Nanobody variants against Zymomonas mobilis glucokinase

The target is glucokinase from Zymomonas mobilis (UniProt P21908).

Target sequence: MEIVAIDIGGTHARFSIAEVSNGRVLSLGEETTFKTAEHASLQLAWERFGEKLGRPLPRAAAIAWAGPVHGEVLKLTNNPWVLRPATLNEKLDIDTHVLINDFGAVAHAVAHMDSSYLDHICGPDEALPSDGVITILGPGTGLGVAHLLRTEGRYFVIETEGGHIDFAPLDRLEDKILARLRERFRRVSIERIISGPGLGNIYEALAAIEGVPFSLLDDIKLWQMALEGKDNLAEAALDRFCLSLGAIAGDLALAQGATSVVIGGGVGLRIASHLPESGFRQRFVSKGRFERVMSKIPVKLITYPQPGLLGAAAAYANKYSEVE

Starting nanobody, numbered sequentially rather than by an antibody scheme: EVQLVESGGRLVRTGGSLRLSCAASGKKMAGYAMGWFRQAPGKEREVVAAIYYGGINTWHADFVKGRFTISRDNAKNTVYLQMNSLKPEDTAVYYCAAGAWYQTLPSEYDYWGQGTQVTVSS

The two are predicted to dock like this:
Amino acid sequence: MEIVAIDIGGTHARFSIAEVSNGRVLSLGEETTFKTAEHASLQLAWERFGEKLGRPLPRAAAIAWAGPVHGEVLKLTNNPWVLRPATLNEKLDIDTHVLINDFGAVAHAVAHMDSSYLDHICGPDEALPSDGVITILGPGTGLGVAHLLRTEGRYFVIETEGGHIDFAPLDRLEDKILARLRERFRRVSIERIISGPGLGNIYEALAAIEGVPFSLLDDIKLWQMALEGKDNLAEAALDRFCLSLGAIAGDLALAQGATSVVIGGGVGLRIASHLPESGFRQRFVSKGRFERVMSKIPVKLITYPQPGLLGAAAAYANKYSEVE
Amino acid sequence: EVQLVESGGRLVRTGGSLRLSCAASGKKMAGYAMGWFRQAPGKEREVVAAIYYGGINTWHADFVKGRFTISRDNAKNTVYLQMNSLKPEDTAVYYCAAGAWYQTLPSEYDYWGQGTQVTVSS
Repeated sequence: MEIVAIDIGGTHARFSIAEVSNGRVLSLGEETTFKTAEHASLQLAWERFGEKLGRPLPRAAAIAWAGPVHGEVLKLTNNPWVLRPATLNEKLDIDTHVLINDFGAVAHAVAHMDSSYLDHICGPDEALPSDGVITILGPGTGLGVAHLLRTEGRYFVIETEGGHIDFAPLDRLEDKILARLRERFRRVSIERIISGPGLGNIYEALAAIEGVPFSLLDDIKLWQMALEGKDNLAEAALDRFCLSLGAIAGDLALAQGATSVVIGGGVGLRIASHLPESGFRQRFVSKGRFERVMSKIPVKLITYPQPGLLGAAAAYANKYSEVE
Repeated sequence: EVQLVESGGRLVRTGGSLRLSCAASGKKMAGYAMGWFRQAPGKEREVVAAIYYGGINTWHADFVKGRFTISRDNAKNTVYLQMNSLKPEDTAVYYCAAGAWYQTLPSEYDYWGQGTQVTVSS
């Protein structure tokens, strides 16, 4: 059956026709992207999509939403759209829908993703196990955390707010980084370190600790400096980012009983070539007496270009088109 | 596995100059403090200089003050020791070390190189 798959962020929304059958996504059509500021509502963008295709839209929708999905009214920062789940079917003239968080959509996508879209980072260079728990984390504007249980030919996605757990320092420099960040944030979650803005937080802390005058840089310029190797302090910040990412990925894998780990998010793609050369692996496996166990866990990176749309369609297929 | 490999140690005359290099491999060390130590025969290993992760804040022992300069290039994963106005008393094996914070005691460093011999003749 055909459905409309939608990935709604703050400034952009992406639409595609998906074909789903027997709990699977068979195809995704060409993506159409709208700027959310140019359309007063989801309903108007939906109508514009139908006009662009020159056909009536399917009476089913799958929506990945970049925010909380609970409550009577859903809003996003920098998005004028207001969603009311209770009236969504009426407003779009549809019979059925799914509405999931954007990182929950990433987890659904991993369950359906071909192995060619999962690049090896560290650990055994093997396919993801067919059974067990997959820890999924993705640094981006924040830090998404979910896990995926695969068992007996089925799967279950559990969305979490694991990016908001506490940052735990593992050496003297990180003790001082934490102390500096407490002055700004009081409680320092791991998202303050492991996110797009997190590099800037580390950089500011390192500058203060070294006694260097600090000028506020925008995140884009700082990431570019760090990745291109043009500044010692920016490189130090990136190194600490990768160390902390390894540490928290290992902690989450232990806490979730994971047999594999998958890294996603826009930041994950940007640092892919740096992770194998960094202290990521050392921090991932350094869990005391569990080091040998951790060394057997494969860690992969998502390279699929549109995991949100695939994940929304997969969530719909998992809920409504599973006949087996 | 992390390896620190020193190079550049050799025989030089009193008053001469020498540049030591320490290349790290197996892991980038940009987020670590680095130091140079030396050990003469029959003596304890002593700190010569240390440098913070950003390469801006440095420390030098009094006995090398004004003569030795530590520096680093994080893109090359390398730390350096420029040694000028060498004296016979500078004769030692020079070691590179890395840790989470700069320290004066050898026991506080996590990674060590094999050392490079510097000999200063009269």

Every structure here, like every gain, loss or unchanged outcome, is a computational estimate rather than a measurement.

1. Is the nanobody predicted to gain or lose affinity when Gly31, in CDR1, changes to Asn? Result: likely to lose a great deal. The backbone of Gly31 hydrogen-bonds to target Asp239 and Arg240, whereas the Asn variant cannot be placed reliably on the target. Having no side chain may be what lets glycine come so close. The starting design remains the template, the best so far and the basis for the next mutation.

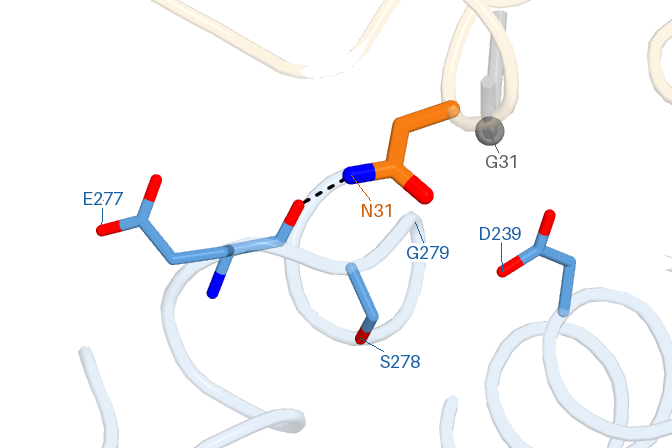
Gly31 to Asn, with the template overlaid on the new pose, shows the old residue in gray, the new in orange, and target Asp239, Glu277, Ser278 and Gly279 in blue. These views use one predicted model apiece and draw its polar contacts as dashes; a bond that most other predictions lack is treated as absent in the text.

2. How does a design with Ala100 to Asn, in CDR3, compare with the template? Result: it probably performs far worse. Ala100 rests against target Asp171, and with Asn no dependable binding arrangement emerges. The larger amide may not fit, and the template keeps Ala.

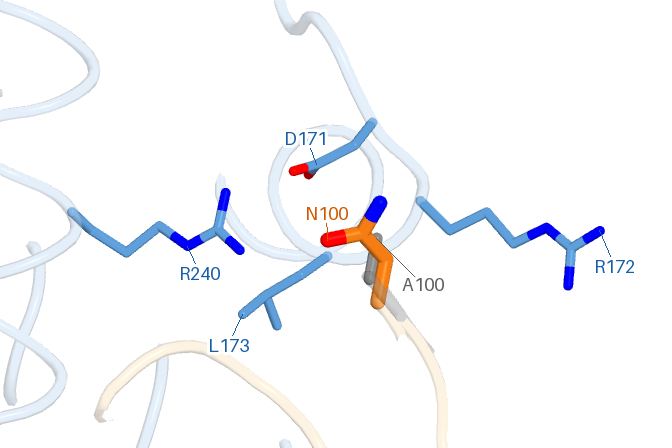
Ala100 to Asn is shown with target Asp171, Arg172, Leu173 and Arg240.

3. Does Ala100 to Thr improve recognition of the target? Result: no, predicted recognition worsens sharply. Alanine's contact with target Asp171 gives way to a complex too uncertain to interpret. Threonine branches right beside the backbone, so crowding is again plausible. The template is unchanged.

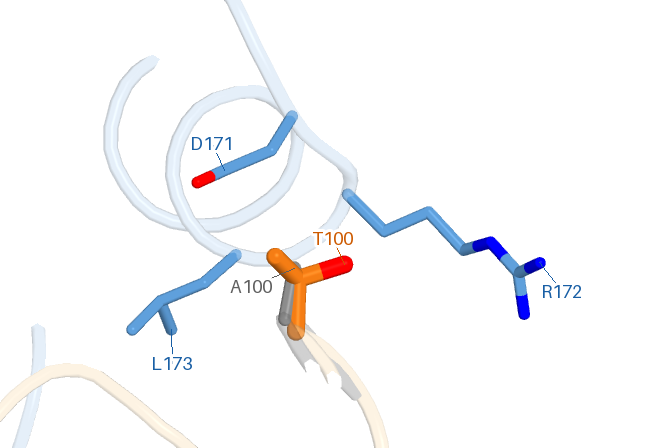
Ala100 to Thr is shown with target Asp171, Arg172 and Leu173.

4. Does Ala100 to Ser raise or reduce the predicted affinity? Result: it is expected to raise it. Ser100 keeps the contact with target Asp171, hydrogen-bonds to the backbone of Arg172, and forms a backbone-to-backbone bond with Leu173. Binder Tyr53 also gains a bond to the backbone of target Glu210. Serine seems to supply a hydroxyl without the bulk of Thr or Asn. This design becomes the template.

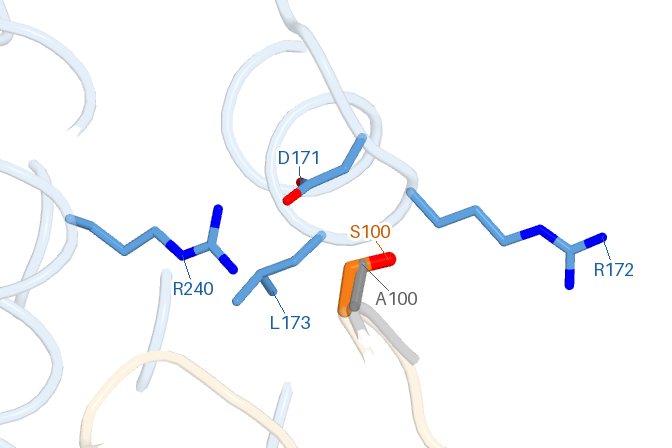
Ala100 to Ser is shown with target Asp171, Arg172, Leu173 and Arg240.

5. How does Ser100 to Gly fare against the template? Result: it probably falls far short. Serine engages target Asp171, Arg172 and Leu173, but the Gly variant has no trustworthy placement. Small size alone is apparently not enough: glycine offers no side chain for packing and may loosen the loop. Ser100 stays.

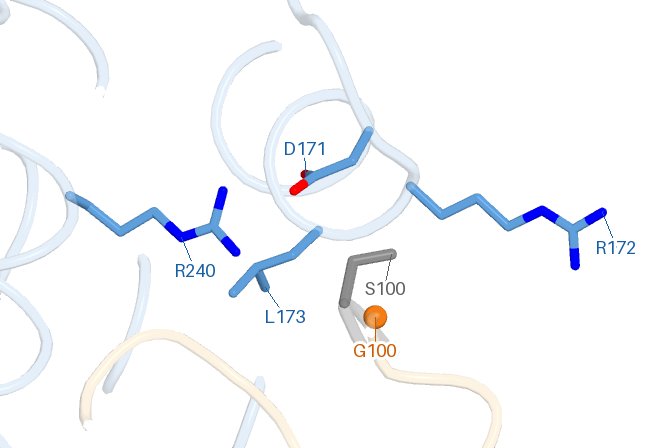
Ser100 to Gly appears beside target Asp171, Arg172, Leu173 and Arg240.

6. Does Ala30 to Val, in CDR1, give better recognition? Result: no, recognition is predicted to be much poorer. Ala30 lies against target Glu235, and with Val the binder's position becomes uncertain. A branched side chain may be too bulky where a methyl group fits. Ala30 is retained.

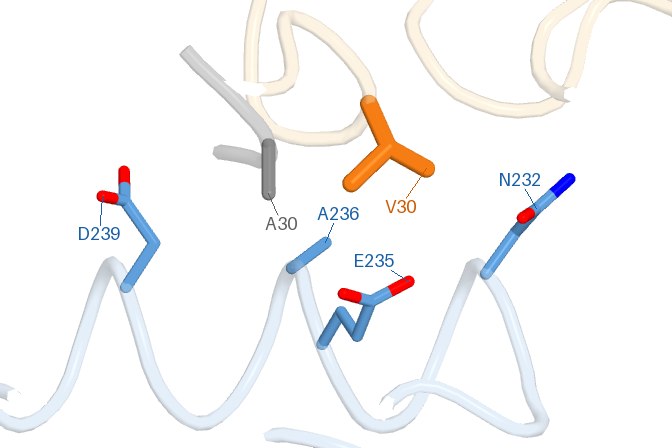
Ala30 to Val appears beside target Asn232, Glu235, Ala236 and Asp239.

7. Should we expect Tyr53 to Trp, in CDR2, to gain or lose affinity? Result: a large gain is predicted. Both rings touch target Leu173, Leu206 and Ala236 and hydrogen-bond to the backbone of Leu206. Trp gives up tyrosine's contacts with target Glu210 and Leu233 and reaches Ile209, so its broader ring may cover this hydrophobic patch better. Elsewhere, binder Ala30 meets target Asp239, while binder Tyr111 loses its bond to target Gln282. Trp53 joins Ser100 in the template.

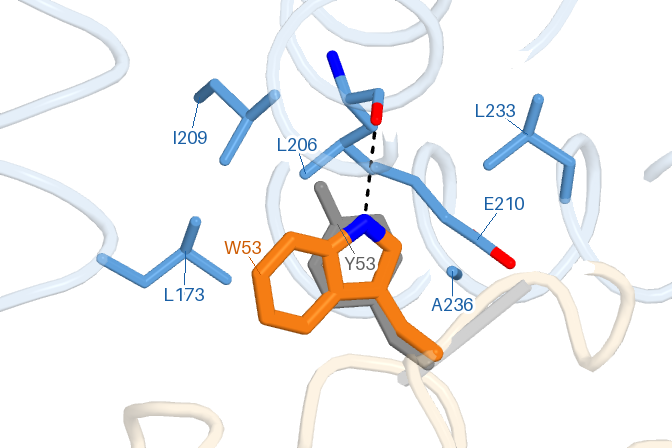
Tyr53 to Trp is shown among target Leu173, Leu206, Ile209, Glu210, Leu233 and Ala236.

8. How do Lys27 to His and Lys28 to Glu, together in CDR1, affect the binder? Result: it probably underperforms the template by a wide margin. In the template, Lys27 touches target Gly279 and hydrogen-bonds to Gln282. Binder Lys28 forms a salt bridge with target Glu235 and meets Glu277 through packing and a backbone bond. The double variant yields no reliable complex. Placing Glu near two target glutamates could cause repulsion, but this design cannot separate the mutations. Neither is kept.

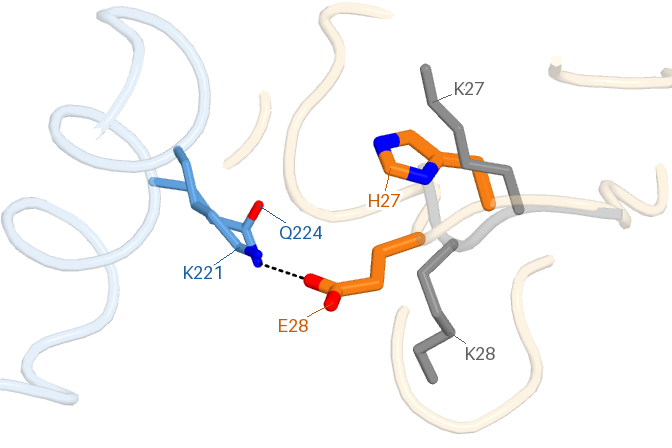
Lys27 to His and Lys28 to Glu are shown with target Lys221 and Gln224, the template overlaid on the new pose.

9. Does Lys27 to His, paired with Asn57 to Arg in CDR2, improve recognition? Result: no, predicted recognition worsens. His27 keeps lysine's contacts and adds packing against target Ser278 and Gln282. Arg57 still contacts target Glu210 but lacks asparagine's bond to that residue's backbone. Binder Tyr111 regains its bond to target Gln282, while binder Trp53 loses touch with target Ala236. These mixed changes do not clearly explain the decline or assign it to either mutation. The template stands.

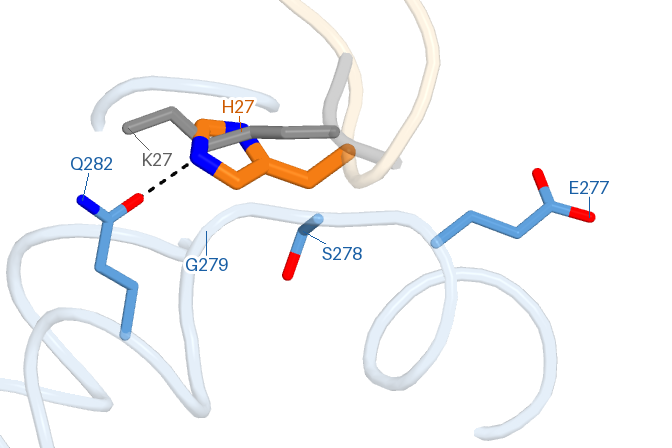
Lys27 to His is shown with target Glu277, Ser278, Gly279 and Gln282.

10. Is a design combining Gly31 to His with Trp53 to Tyr expected to gain or lose affinity? Result: likely to lose heavily. The template's Gly31 bonds to target Asp239 and Arg240, and its Trp53 covers the hydrophobic patch, but the variant's contacts cannot be read with confidence. Both mutations may contribute, since one adds bulk at a close approach and the other undoes a favorable change. Neither is carried forward.

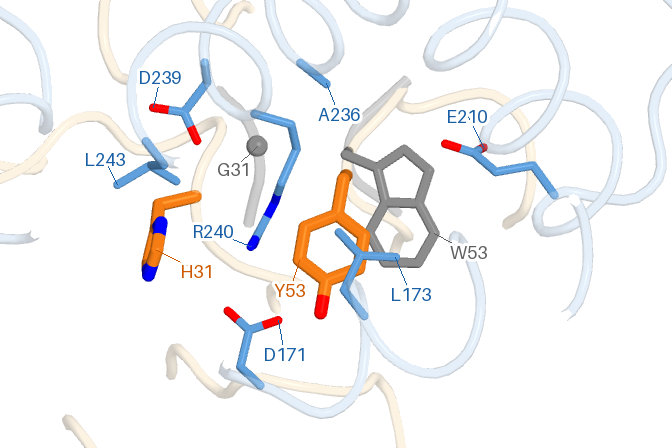
Gly31 to His and Trp53 to Tyr appear with target residues including Leu173, Glu210, Asp239 and Arg240.

11. How does Lys27 to Arg, with Gln103 to Glu in CDR3, compare with the template? Result: it probably outperforms it. Arg27 preserves the contacts with target Gly279 and Gln282 and also reaches Ser278. Binder Gln103 only grazes target Arg172, whereas Glu103 forms a salt bridge with it. Binder Ala30 loses its contact with target Asp239. The added packing, the charge pairing or both could explain the gain. Both mutations enter the template.

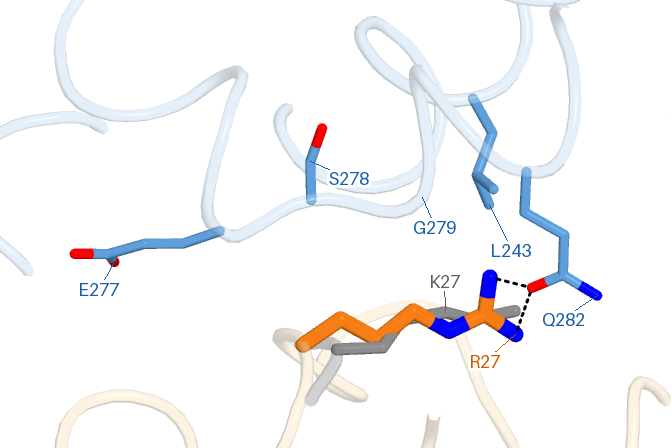
Lys27 to Arg is shown with target Leu243, Glu277, Ser278, Gly279 and Gln282.

12. Does Trp101 to Tyr, in CDR3, improve recognition? Result: no, predicted recognition is about the same. Either ring lies against target Arg172, Leu173, Lys176 and Ile209, suggesting that the smaller aromatic is sufficient. Binder Glu103 gains packing with target Arg172, while binder Ala75 parts from target Gly229 and binder Ser100 loses its backbone bond with target Leu173. The template keeps Trp101.

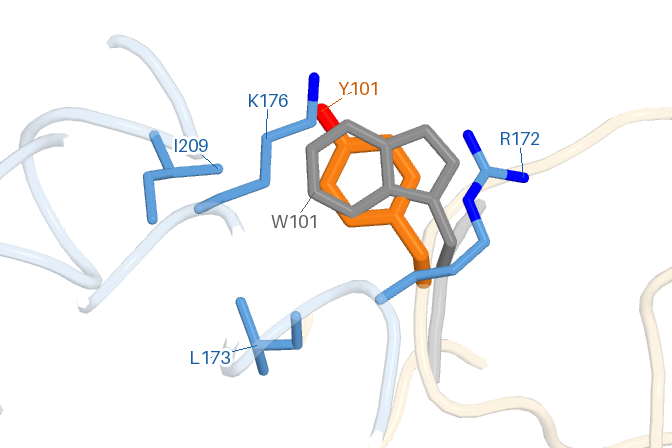
Trp101 to Tyr appears beside target Arg172, Leu173, Lys176 and Ile209.

13. Does Glu103 to Lys bring a gain or a loss in predicted affinity? Result: likely neither; predicted affinity holds about level. The salt bridge with target Arg172 is replaced by two neighboring positive charges, and binder Ser100 loses its bond to that arginine's backbone. These contacts do not explain the even outcome. Perhaps water screens the charges, in which case the salt bridge contributes little. Glu103 stays.

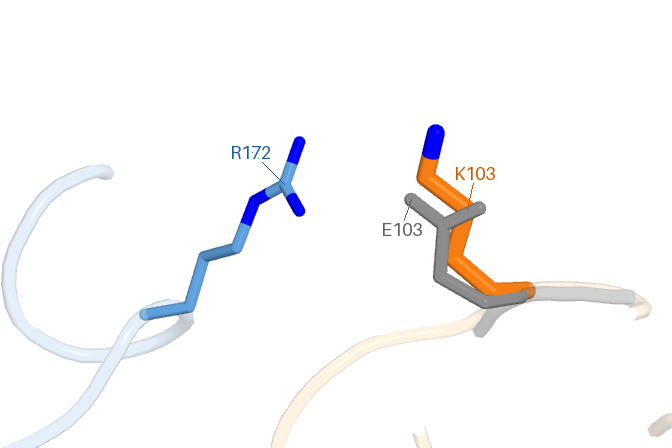
Glu103 to Lys is shown with target Arg172.

14. How does Trp53 to Tyr, on its own, compare with the template? Result: it probably underperforms. Tyr recovers the contacts with target Glu210 and Leu233 but lets go of Ile209. Hydrogen bonds from binder Arg27 to target Gln282 and from binder Ser100 to target Leu173 also disappear. Hydrophobic coverage again seems worth more than tyrosine's extra hydrogen bond. The decline is milder than in design 10, which suggests that His31 adds to the damage there, although the templates differ. Trp53 is retained.

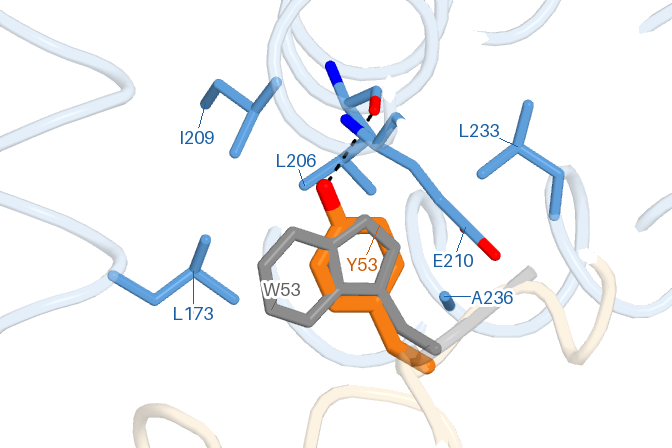
Trp53 to Tyr is shown among target Leu173, Leu206, Ile209, Glu210, Leu233 and Ala236.

The best overall is design 11, which is predicted to be far better than the starting nanobody. It carries Lys27 to Arg, Tyr53 to Trp, Ala100 to Ser and Gln103 to Glu.

Final sequence: EVQLVESGGRLVRTGGSLRLSCAASGRKMAGYAMGWFRQAPGKEREVVAAIYWGGINTWHADFVKGRFTISRDNAKNTVYLQMNSLKPEDTAVYYCAAGSWYETLPSEYDYWGQGTQVTVSS

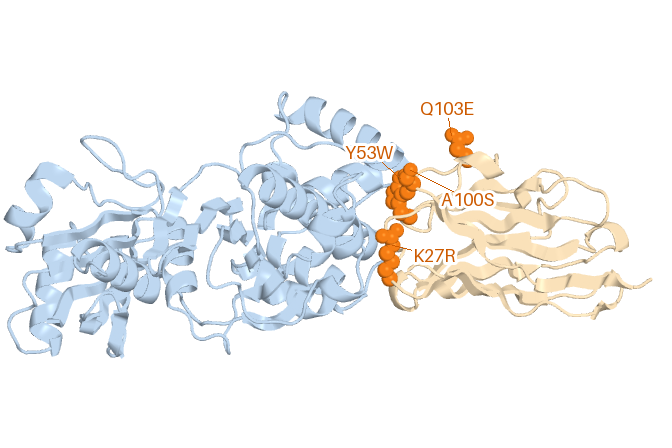
The whole final complex has the target in pale blue, the binder in pale orange, and the side chains that differ from the start as orange spheres.

So what does this target want from a binder? The predictions favor a large aromatic at binder position 53, Trp over Tyr, against target Leu173, Leu206, Ile209 and Ala236. At binder position 100 they favor small, hydrogen-bonding Ser, with Ala behind it and Gly, Thr and Asn best avoided. Next door, either Trp or Tyr serves at 101. In CDR1 they favor keeping Ala30 and Gly31 small, close to target Glu235, Asp239 and Arg240.

Arg27 with Lys28 is the favored pairing, though neither position is varied alone, and both designs containing His27 are predicted to lose affinity. Charge at binder position 103 appears to matter little. Binder residues 54 to 57 also hold target Glu210 through backbone hydrogen bonds, and framework Arg72, Asn74 and Ala75 engage target Asn232 and Glu235, but their side-chain preferences remain largely untested. Above all, the predictions argue against extra bulk at binder positions 30, 31 and 100.